Side-chain replacements in an antibody Fv against a DUF4406 domain

The binder covered a helical face of a DUF4406 domain-containing protein from Eubacteriales, together with the neighboring loops. That surface offered acidic side chains, exposed backbone, and a stretch of aromatic and aliphatic residues.

Target: MKLVYICSRYRADATHTVEEAVDSALYACSVAISKGYAPIAPHLYLPRCLDDNEPAERAAGTAAGLAFLAVCDEVWQWGKTITEGMAAELARAKELGIPIKVYNTLGIPYEQWNSVKLANDPAYIAECRKAGREL

Starting Fv: VH: EVQLVQSGAEVKEPGSSVKVSCKASGGTFSRLAISWVRQAPGQGLEWMGVIILILGTANYAQKFQGRVTITADESTTTVYMELSSLRSDDTALYYCARNRIYYDDGVIFIMYFAPWGQGTLVTVSS VL: AIRMTQSPSSLSASVGDRVTITCRASQSIIPILNWYQQKPGKAPKVLIYGTFLRKSGVPSRFSGSGSGTDFTLTISRLQPEDFATYYCQQLFGSTASFGGGTKVEIK

Backbone model:
Amino acid sequence: MKLVYICSRYRADATHTVEEAVDSALYACSVAISKGYAPIAPHLYLPRCLDDNEPAERAAGTAAGLAFLAVCDEVWQWGKTITEGMAAELARAKELGIPIKVYNTLGIPYEQWNSVKLANDPAYIAECRKAGREL
Amino acid sequence: EVQLVQSGAEVKEPGSSVKVSCKASGGTFSRLAISWVRQAPGQGLEWMGVIILILGTANYAQKFQGRVTITADESTTTVYMELSSLRSDDTALYYCARNRIYYDDGVIFIMYFAPWGQGTLVTVSS
Amino acid sequence: AIRMTQSPSSLSASVGDRVTITCRASQSIIPILNWYQQKPGKAPKVLIYGTFLRKSGVPSRFSGSGSGTDFTLTISRLQPEDFATYYCQQLFGSTASFGGGTKVEIK
Repeated sequence: MKLVYICSRYRADATHTVEEAVDSALYACSVAISKGYAPIAPHLYLPRCLDDNEPAERAAGTAAGLAFLAVCDEVWQWGKTITEGMAAELARAKELGIPIKVYNTLGIPYEQWNSVKLANDPAYIAECRKAGREL
Repeated sequence: EVQLVQSGAEVKEPGSSVKVSCKASGGTFSRLAISWVRQAPGQGLEWMGVIILILGTANYAQKFQGRVTITADESTTTVYMELSSLRSDDTALYYCARNRIYYDDGVIFIMYFAPWGQGTLVTVSS
Repeated sequence: AIRMTQSPSSLSASVGDRVTITCRASQSIIPILNWYQQKPGKAPKVLIYGTFLRKSGVPSRFSGSGSGTDFTLTISRLQPEDFATYYCQQLFGSTASFGGGTKVEIK
């Protein structure tokens, strides 16, 4: 069974909560399992024992995550927006020669997104409604 | 922590419209997505549509396209569903439910519906 | 739109039984496949999301599995409080569809 590191955001910002980030990461794990991978997502459990707002503890959590990443067969970038924490993980994966696959948060490979984007696009859905098309 | 409270039961005549309210509390209203789901007596759940407040857009199931309108009033933290041209087979319990969403670079991820409102019975009779 | 076919429409079982409910999608999907429980006079309650993830507070006797077009909800040791109607739900982007439901009754 191949190991995959889930590289996704955790910290809240103006547009995202921690709860939302956790839900997205859990979904990424479910997609990984459905594809026969064993997912590793340390940001789902390390913040339960480390204070992400304390710089030394955030650094320790980042180092632990990078150690897990180093033993994975693949890294999945989950979402196009790259946060500071994700950037460190992606840089480490490139350094180690570990393949990085980029997915949107629906679990669609980013290079294939445009062919599926229309089904999820409110503007496209509205255009189909005007034309009487079913989605 | 989010709670949804709906308006009371309504009795309507065929051909009229109904507007059901769903007041949200306990969260950030502008980040919510609210779906409407109905359940006819003895029947299953039927999704009607969603409003995604962070985008300011609404999408509707094809069956209800043209008859349903979902709107929101931020000042009262209330979402409305209006169903027009009512028929007797529109008699149902109408629920609002919060969609768990995640938005990244134009992609909307909807996980599940929680919580649900208590439901609003709409009876259409002659 | 994706049609969800849920089976059986009803079943009878005894406390302690293992119960399996299936849901089939009309086409293969990226699986946002959820399971809800609804008791009479109550709003539905999510049990399983993302095919197999248990919502916080849901007993471990509830489990989900499946991929592609075929999905299952399993109750490993049926309890008296589990007599209810169960719905699968598929989500894709901003759209949703529900299965027809499975009523679980006491034998």

All structures were generated by modelling, and all effects on binding were predicted from them, not measured. Binder residues carry H: (heavy chain) or L: (light chain), and target residues have no prefix. Numbering runs sequentially along each chain. Each trial modified the template, the best design up to that point.

Trial 1. The predicted effect of H:Arg31→Ala + L:Ile30→Val on binding was unfavorable. In CDR-H1, the arginine had hydrogen-bonded to the Ala14 backbone and rested on Thr15, while the CDR-L1 isoleucine lay against Ile108. Both replacements shortened a contacting side chain, so either could have been responsible. The variant had no reliable pose and was dropped.

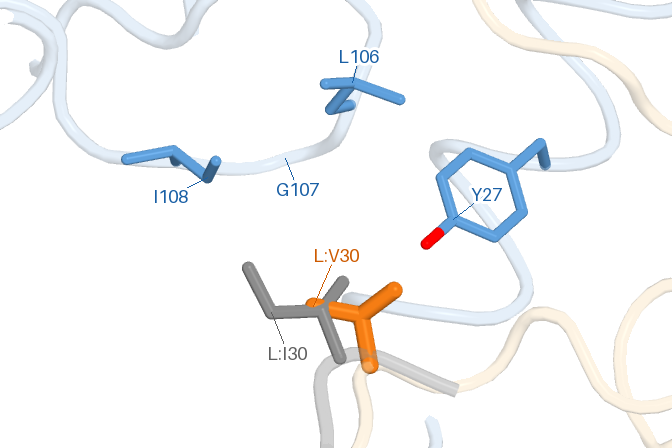
L:Ile30→Val near Leu106 and Ile108, with the old side chain gray, the new one orange and target residues blue. Each close-up shows one of several predicted models, with close polar atoms joined by dashes; some don't hold up in repeat predictions, and the text doesn't count them.

Trial 2. Given L:Gly50→Asn, the binder was predicted to bind less well. This CDR-L2 glycine only grazed Tyr27 and Ser30, and there may have been little room for a side chain. The variant could not be placed with confidence, and glycine stayed.

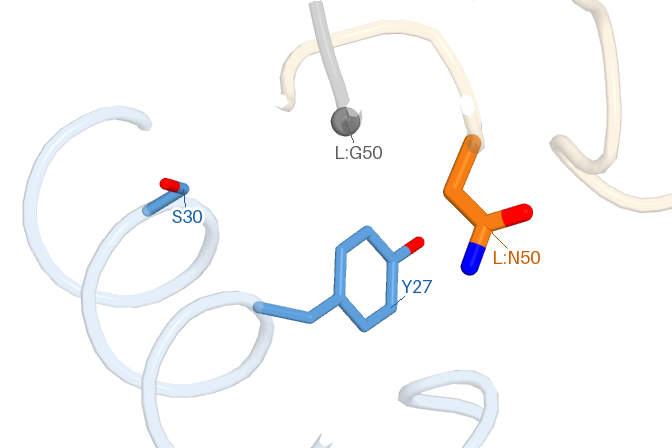
L:Gly50→Asn beside Tyr27 and Ser30.

Trial 3. L:Gly50→Asp was expected to weaken the complex. Again no dependable pose emerged. Since neutral and charged side chains of similar size both lost, crowding or a need for glycine's backbone flexibility seemed likelier than charge alone.

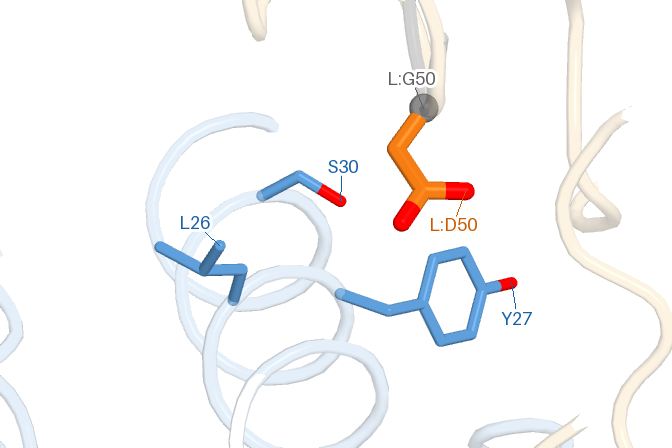
L:Gly50→Asp beside Leu26, Tyr27 and Ser30.

Trial 4. For the H:Tyr102→Phe + L:Ile32→Ala variant, computed binding was stronger than the template's. Without its hydroxyl, the CDR-H3 ring still packed on His16, Glu20, Ser24 and Thr105, though it left Arg9. The smaller CDR-L1 alanine still touched Tyr27. The pose shifted: H:Asp104 gained a hydrogen bond to the Thr81 backbone, while H:Phe109 left Tyr27 and reached Asn104. Trimming may have let the loops settle differently, but neither replacement could be credited alone. Both entered the template.

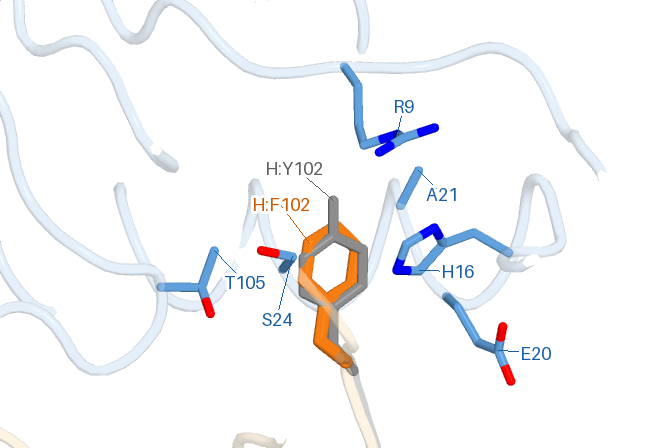
H:Tyr102→Phe among His16, Glu20, Ser24 and Thr105.

Trial 5. H:Phe102→Leu + L:Phe52→Asn had a strongly unfavorable predicted effect. The pair removed the ring lying between His16 and Thr105 and the CDR-L2 ring covering Ser30 and Ile33. Leucine lacks a broad flat face, and asparagine is a poor partner for isoleucine, so either loss could have mattered. No credible pose was found, and both phenylalanines stayed.

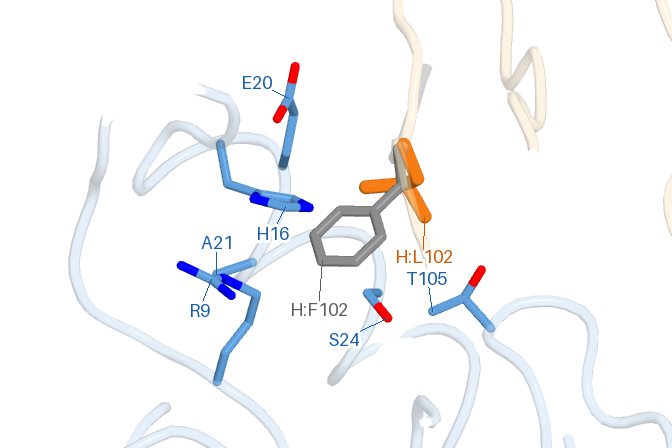
H:Phe102→Leu among His16, Glu20, Ser24 and Thr105.

Trial 6. With H:Met111→Leu, the binder was predicted to hold the target less tightly. In the template, this CDR-H3 methionine only brushed Asp23 and Tyr27, whereas leucine packed against both. The added contact did not explain the loss, although a branched side chain may have fitted less comfortably than a flexible one. Methionine was retained.

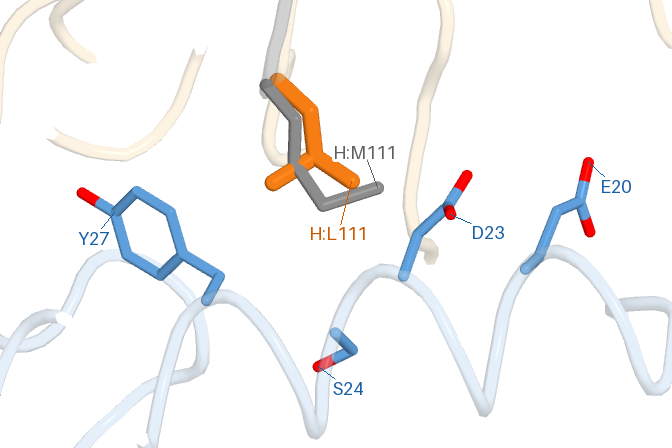
H:Met111→Leu next to Asp23 and Tyr27.

Trial 7. H:Tyr103→Arg was expected to weaken the complex greatly. The CDR-H3 tyrosine had packed on Thr15 and used its backbone to hydrogen-bond to His16. Arginine has the same backbone atoms, so the ring probably mattered, for packing or for holding the loop in shape. The variant's pose was uncertain, and it was discarded.

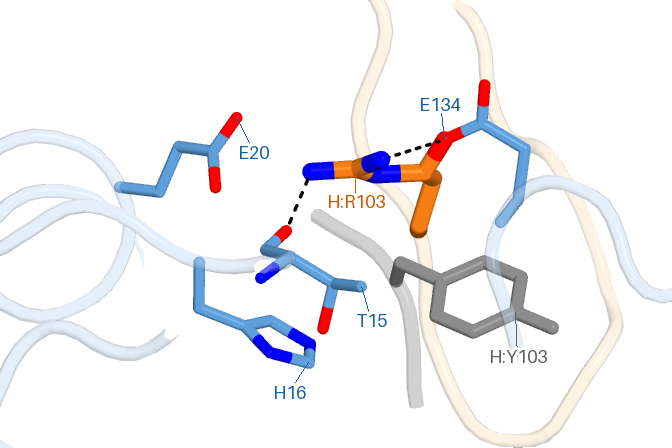
H:Tyr103→Arg near Thr15, His16 and Glu20.

Trial 8. The H:Arg98→Gly + H:Tyr103→Arg variant had far weaker modelled binding than the template. Besides losing the tyrosine, it gave up a salt bridge from the base of CDR-H3 to Glu20, and it yielded no trustworthy pose. Because the tyrosine replacement was already very costly alone, this trial said little about H:Arg98. Neither change was kept.

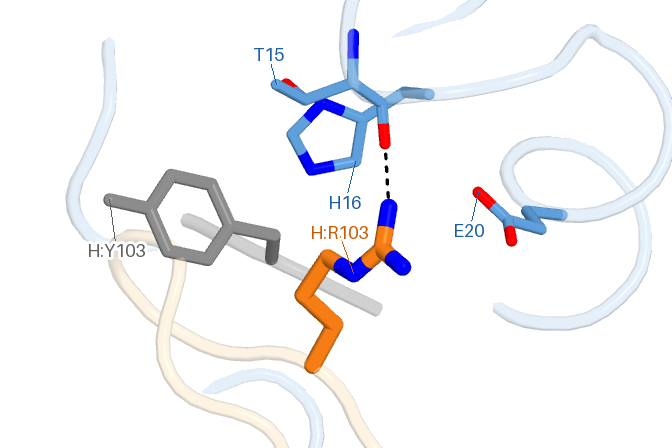
H:Tyr103→Arg beside Thr15, His16 and Glu20.

Trial 9. The computed effect of H:Arg31→Lys + L:Thr95→Ile was highly unfavorable. In this template, the arginine hydrogen-bonded to the backbone of Ala14 and Thr15 and formed a salt bridge with Glu20. Lysine keeps the charge but lacks the broad guanidinium group that can span several acceptors. The CDR-L3 threonine had no lasting target contact, though replacing it could have disturbed its loop. With no reliable pose, the cause remained open, and the template stood.

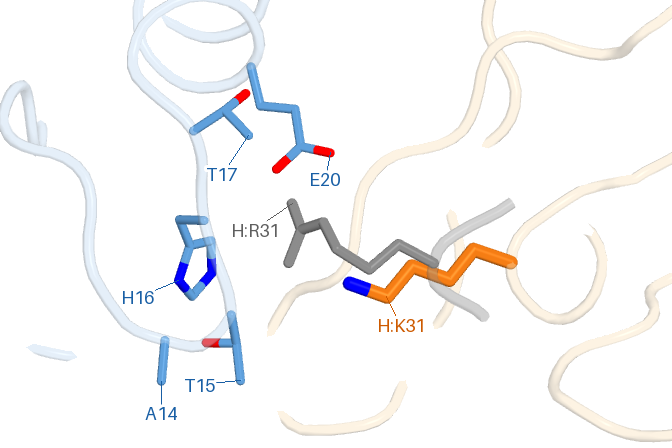
H:Arg31→Lys near Ala14, Thr15 and Glu20.

Trial 10. Given H:Tyr112→Arg + L:Pro31→Asn, the binder was predicted to bind better. In CDR-H3, a hydrogen bond to Asp23 became a salt bridge. In CDR-L1, proline had only packed on Val31. Asparagine kept that contact, added packing and a backbone hydrogen bond with Tyr27, and hydrogen-bonded to Ser30 and Ser34. An amide both donates and accepts, which suits serine hydroxyls. The pose shifted, bringing H:Ile54 onto Thr15 as H:Tyr103 left it. Both replacements were adopted, their separate contributions unknown.

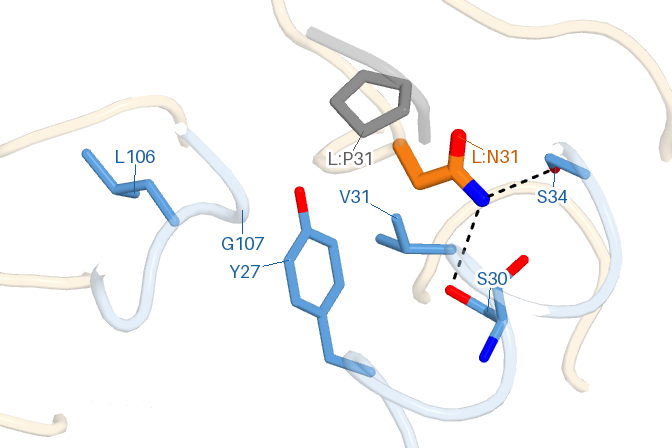
L:Pro31→Asn beside Tyr27, Ser30, Val31 and Ser34.

Trial 11. H:Arg100→Gln + H:Phe109→Glu was expected to leave the complex about as strong as before. Both sat in CDR-H3. Glutamine traded a salt bridge with Asp23 and packing on Glu19 and Glu20 for a hydrogen bond to Glu19. Glutamate lost the ring's contact with Tyr27 but still touched Leu106, reached Thr105 and hydrogen-bonded to Ser24. Elsewhere, H:Arg98 paired with Glu20. Gains and losses may have cancelled, and the template was unchanged.

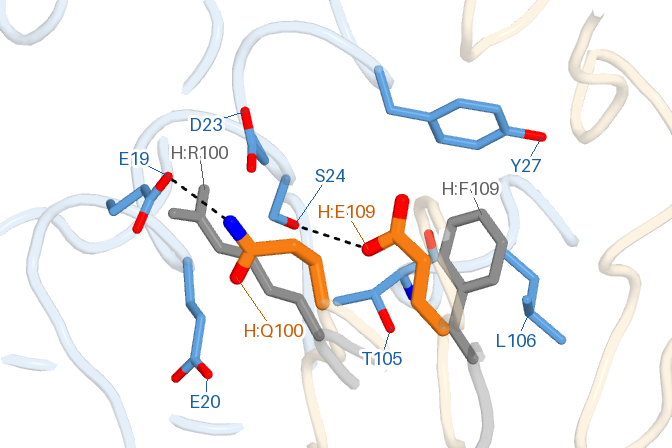
H:Arg100→Gln + H:Phe109→Glu near Glu19, Asp23, Ser24, Tyr27 and Leu106.

Trial 12. For the H:Ile101→Lys variant, predicted binding fell far below the template's. The CDR-H3 isoleucine had scarcely reached His16 and Glu20, whereas lysine formed a salt bridge with Glu20. However, the pose shifted: H:Tyr103 lost a backbone hydrogen bond to Arg9, and H:Val107 left Asn104. Isoleucine may have supported the loop's shape in a way that a new charge pair could not repay. It was retained.

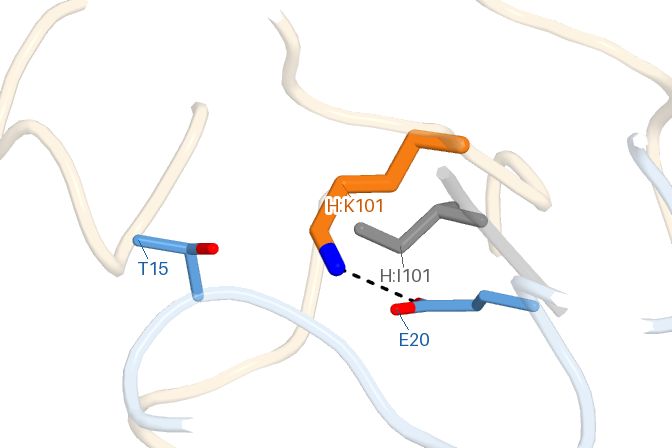
H:Ile101→Lys near Thr15 and Glu20.

Trial 13. H:Asp104→Asn + H:Asp105→Ile had a severely unfavorable computed effect. At the CDR-H3 tip, H:Asp104 had hydrogen-bonded to the backbone of Lys80 and Thr81 and to the Thr81 side chain. H:Asp105 had packed on Lys80, hydrogen-bonded to Tyr110 and paired with Lys117. Carboxylates suit such a donor-rich, positive patch, so removing both plausibly loosened the tip. No convincing pose remained, and both aspartates stayed.

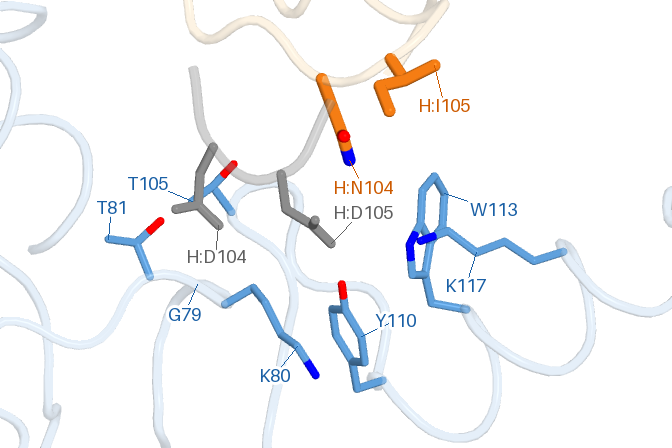
H:Asp104→Asn + H:Asp105→Ile near Lys80, Thr81, Tyr110 and Lys117.

Trial 14. With L:Gly93→Leu, the binder was predicted to bind more tightly. The CDR-L3 glycine had made only glancing contact with Leu106. Leucine extended to Trp113 and Asn120, probably filling open space with a nonpolar group suited to the indole ring. L:Gln27 also gained a hydrogen bond to Asn120, and L:Ala32 a backbone hydrogen bond to Tyr27. This single replacement joined the template.

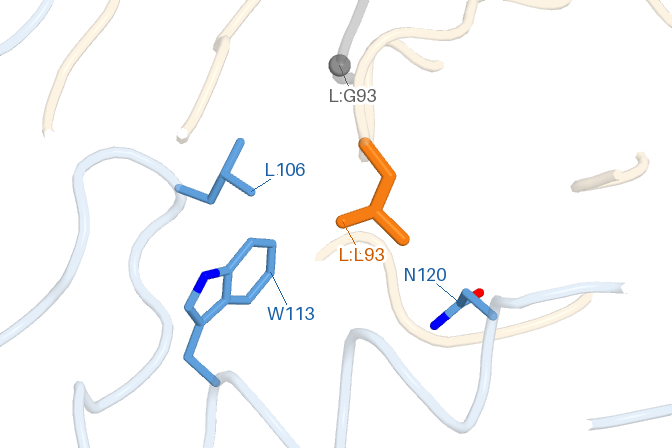
L:Gly93→Leu near Leu106, Trp113 and Asn120.

Trial 15. L:Asn31→Pro + L:Ala32→Ile was expected to weaken the complex sharply. The pair restored the starting residues at both positions. Proline kept a backbone hydrogen bond to Tyr27 but lost the bonds to Ser30 and Ser34. Isoleucine packed on Tyr27 and Leu106 in place of alanine's backbone hydrogen bond, and the pose shifted. The result supported asparagine and alanine as a pair, without separating them, and both stayed.

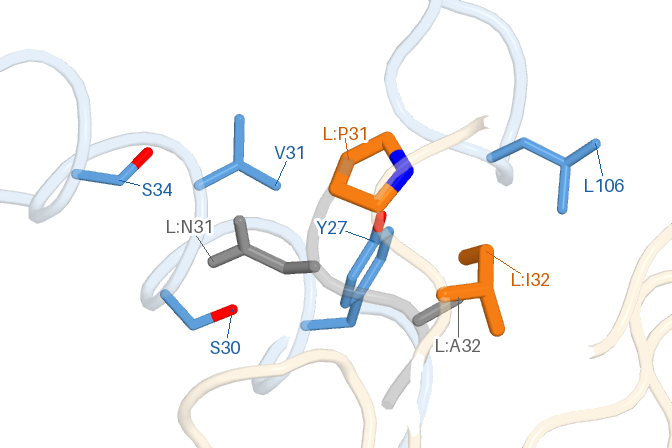
L:Asn31→Pro + L:Ala32→Ile near Tyr27, Ser30, Ser34 and Leu106.

The best design came from trial 14 and carried H:Tyr102→Phe + H:Tyr112→Arg + L:Pro31→Asn + L:Ile32→Ala + L:Gly93→Leu. Its predicted binding was far better than that of the start, with moderate confidence in the modelled interface.

Final Fv: VH: EVQLVQSGAEVKEPGSSVKVSCKASGGTFSRLAISWVRQAPGQGLEWMGVIILILGTANYAQKFQGRVTITADESTTTVYMELSSLRSDDTALYYCARNRIFYDDGVIFIMRFAPWGQGTLVTVSS VL: AIRMTQSPSSLSASVGDRVTITCRASQSIINALNWYQQKPGKAPKVLIYGTFLRKSGVPSRFSGSGSGTDFTLTISRLQPEDFATYYCQQLFLSTASFGGGTKVEIK

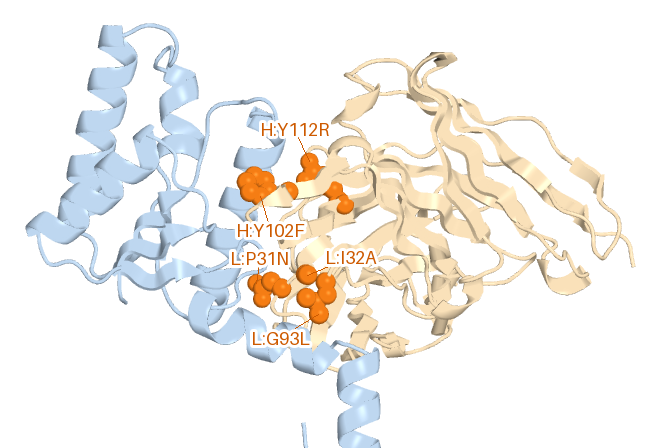
The final complex, with the target pale blue, the binder pale orange and side chains that differ from the start as orange spheres.

For this target, the predictions favored a CDR-H3 with aromatic residues at H:102 and H:103 near His16, aspartates at H:104 and H:105 facing the Lys80 and Thr81 loop, and arginine at H:112 opposite Asp23. They also favored keeping H:Arg31 against the Ala14 backbone. In the light chain, they favored an amide at L:31 for Ser30 and Ser34, a small residue at L:32 by Tyr27, phenylalanine at L:52 over Ile33, and leucine at L:93 against Trp113. Many of these preferences rested on paired replacements and were therefore tentative.

Single replacements argued against asparagine or aspartate at L:50, lysine at H:101, arginine at H:103 and leucine at H:111. An extra salt bridge or closer packing did not by itself improve predicted binding, and the one gain traceable to a single replacement came from extending a nonpolar side chain toward Trp113.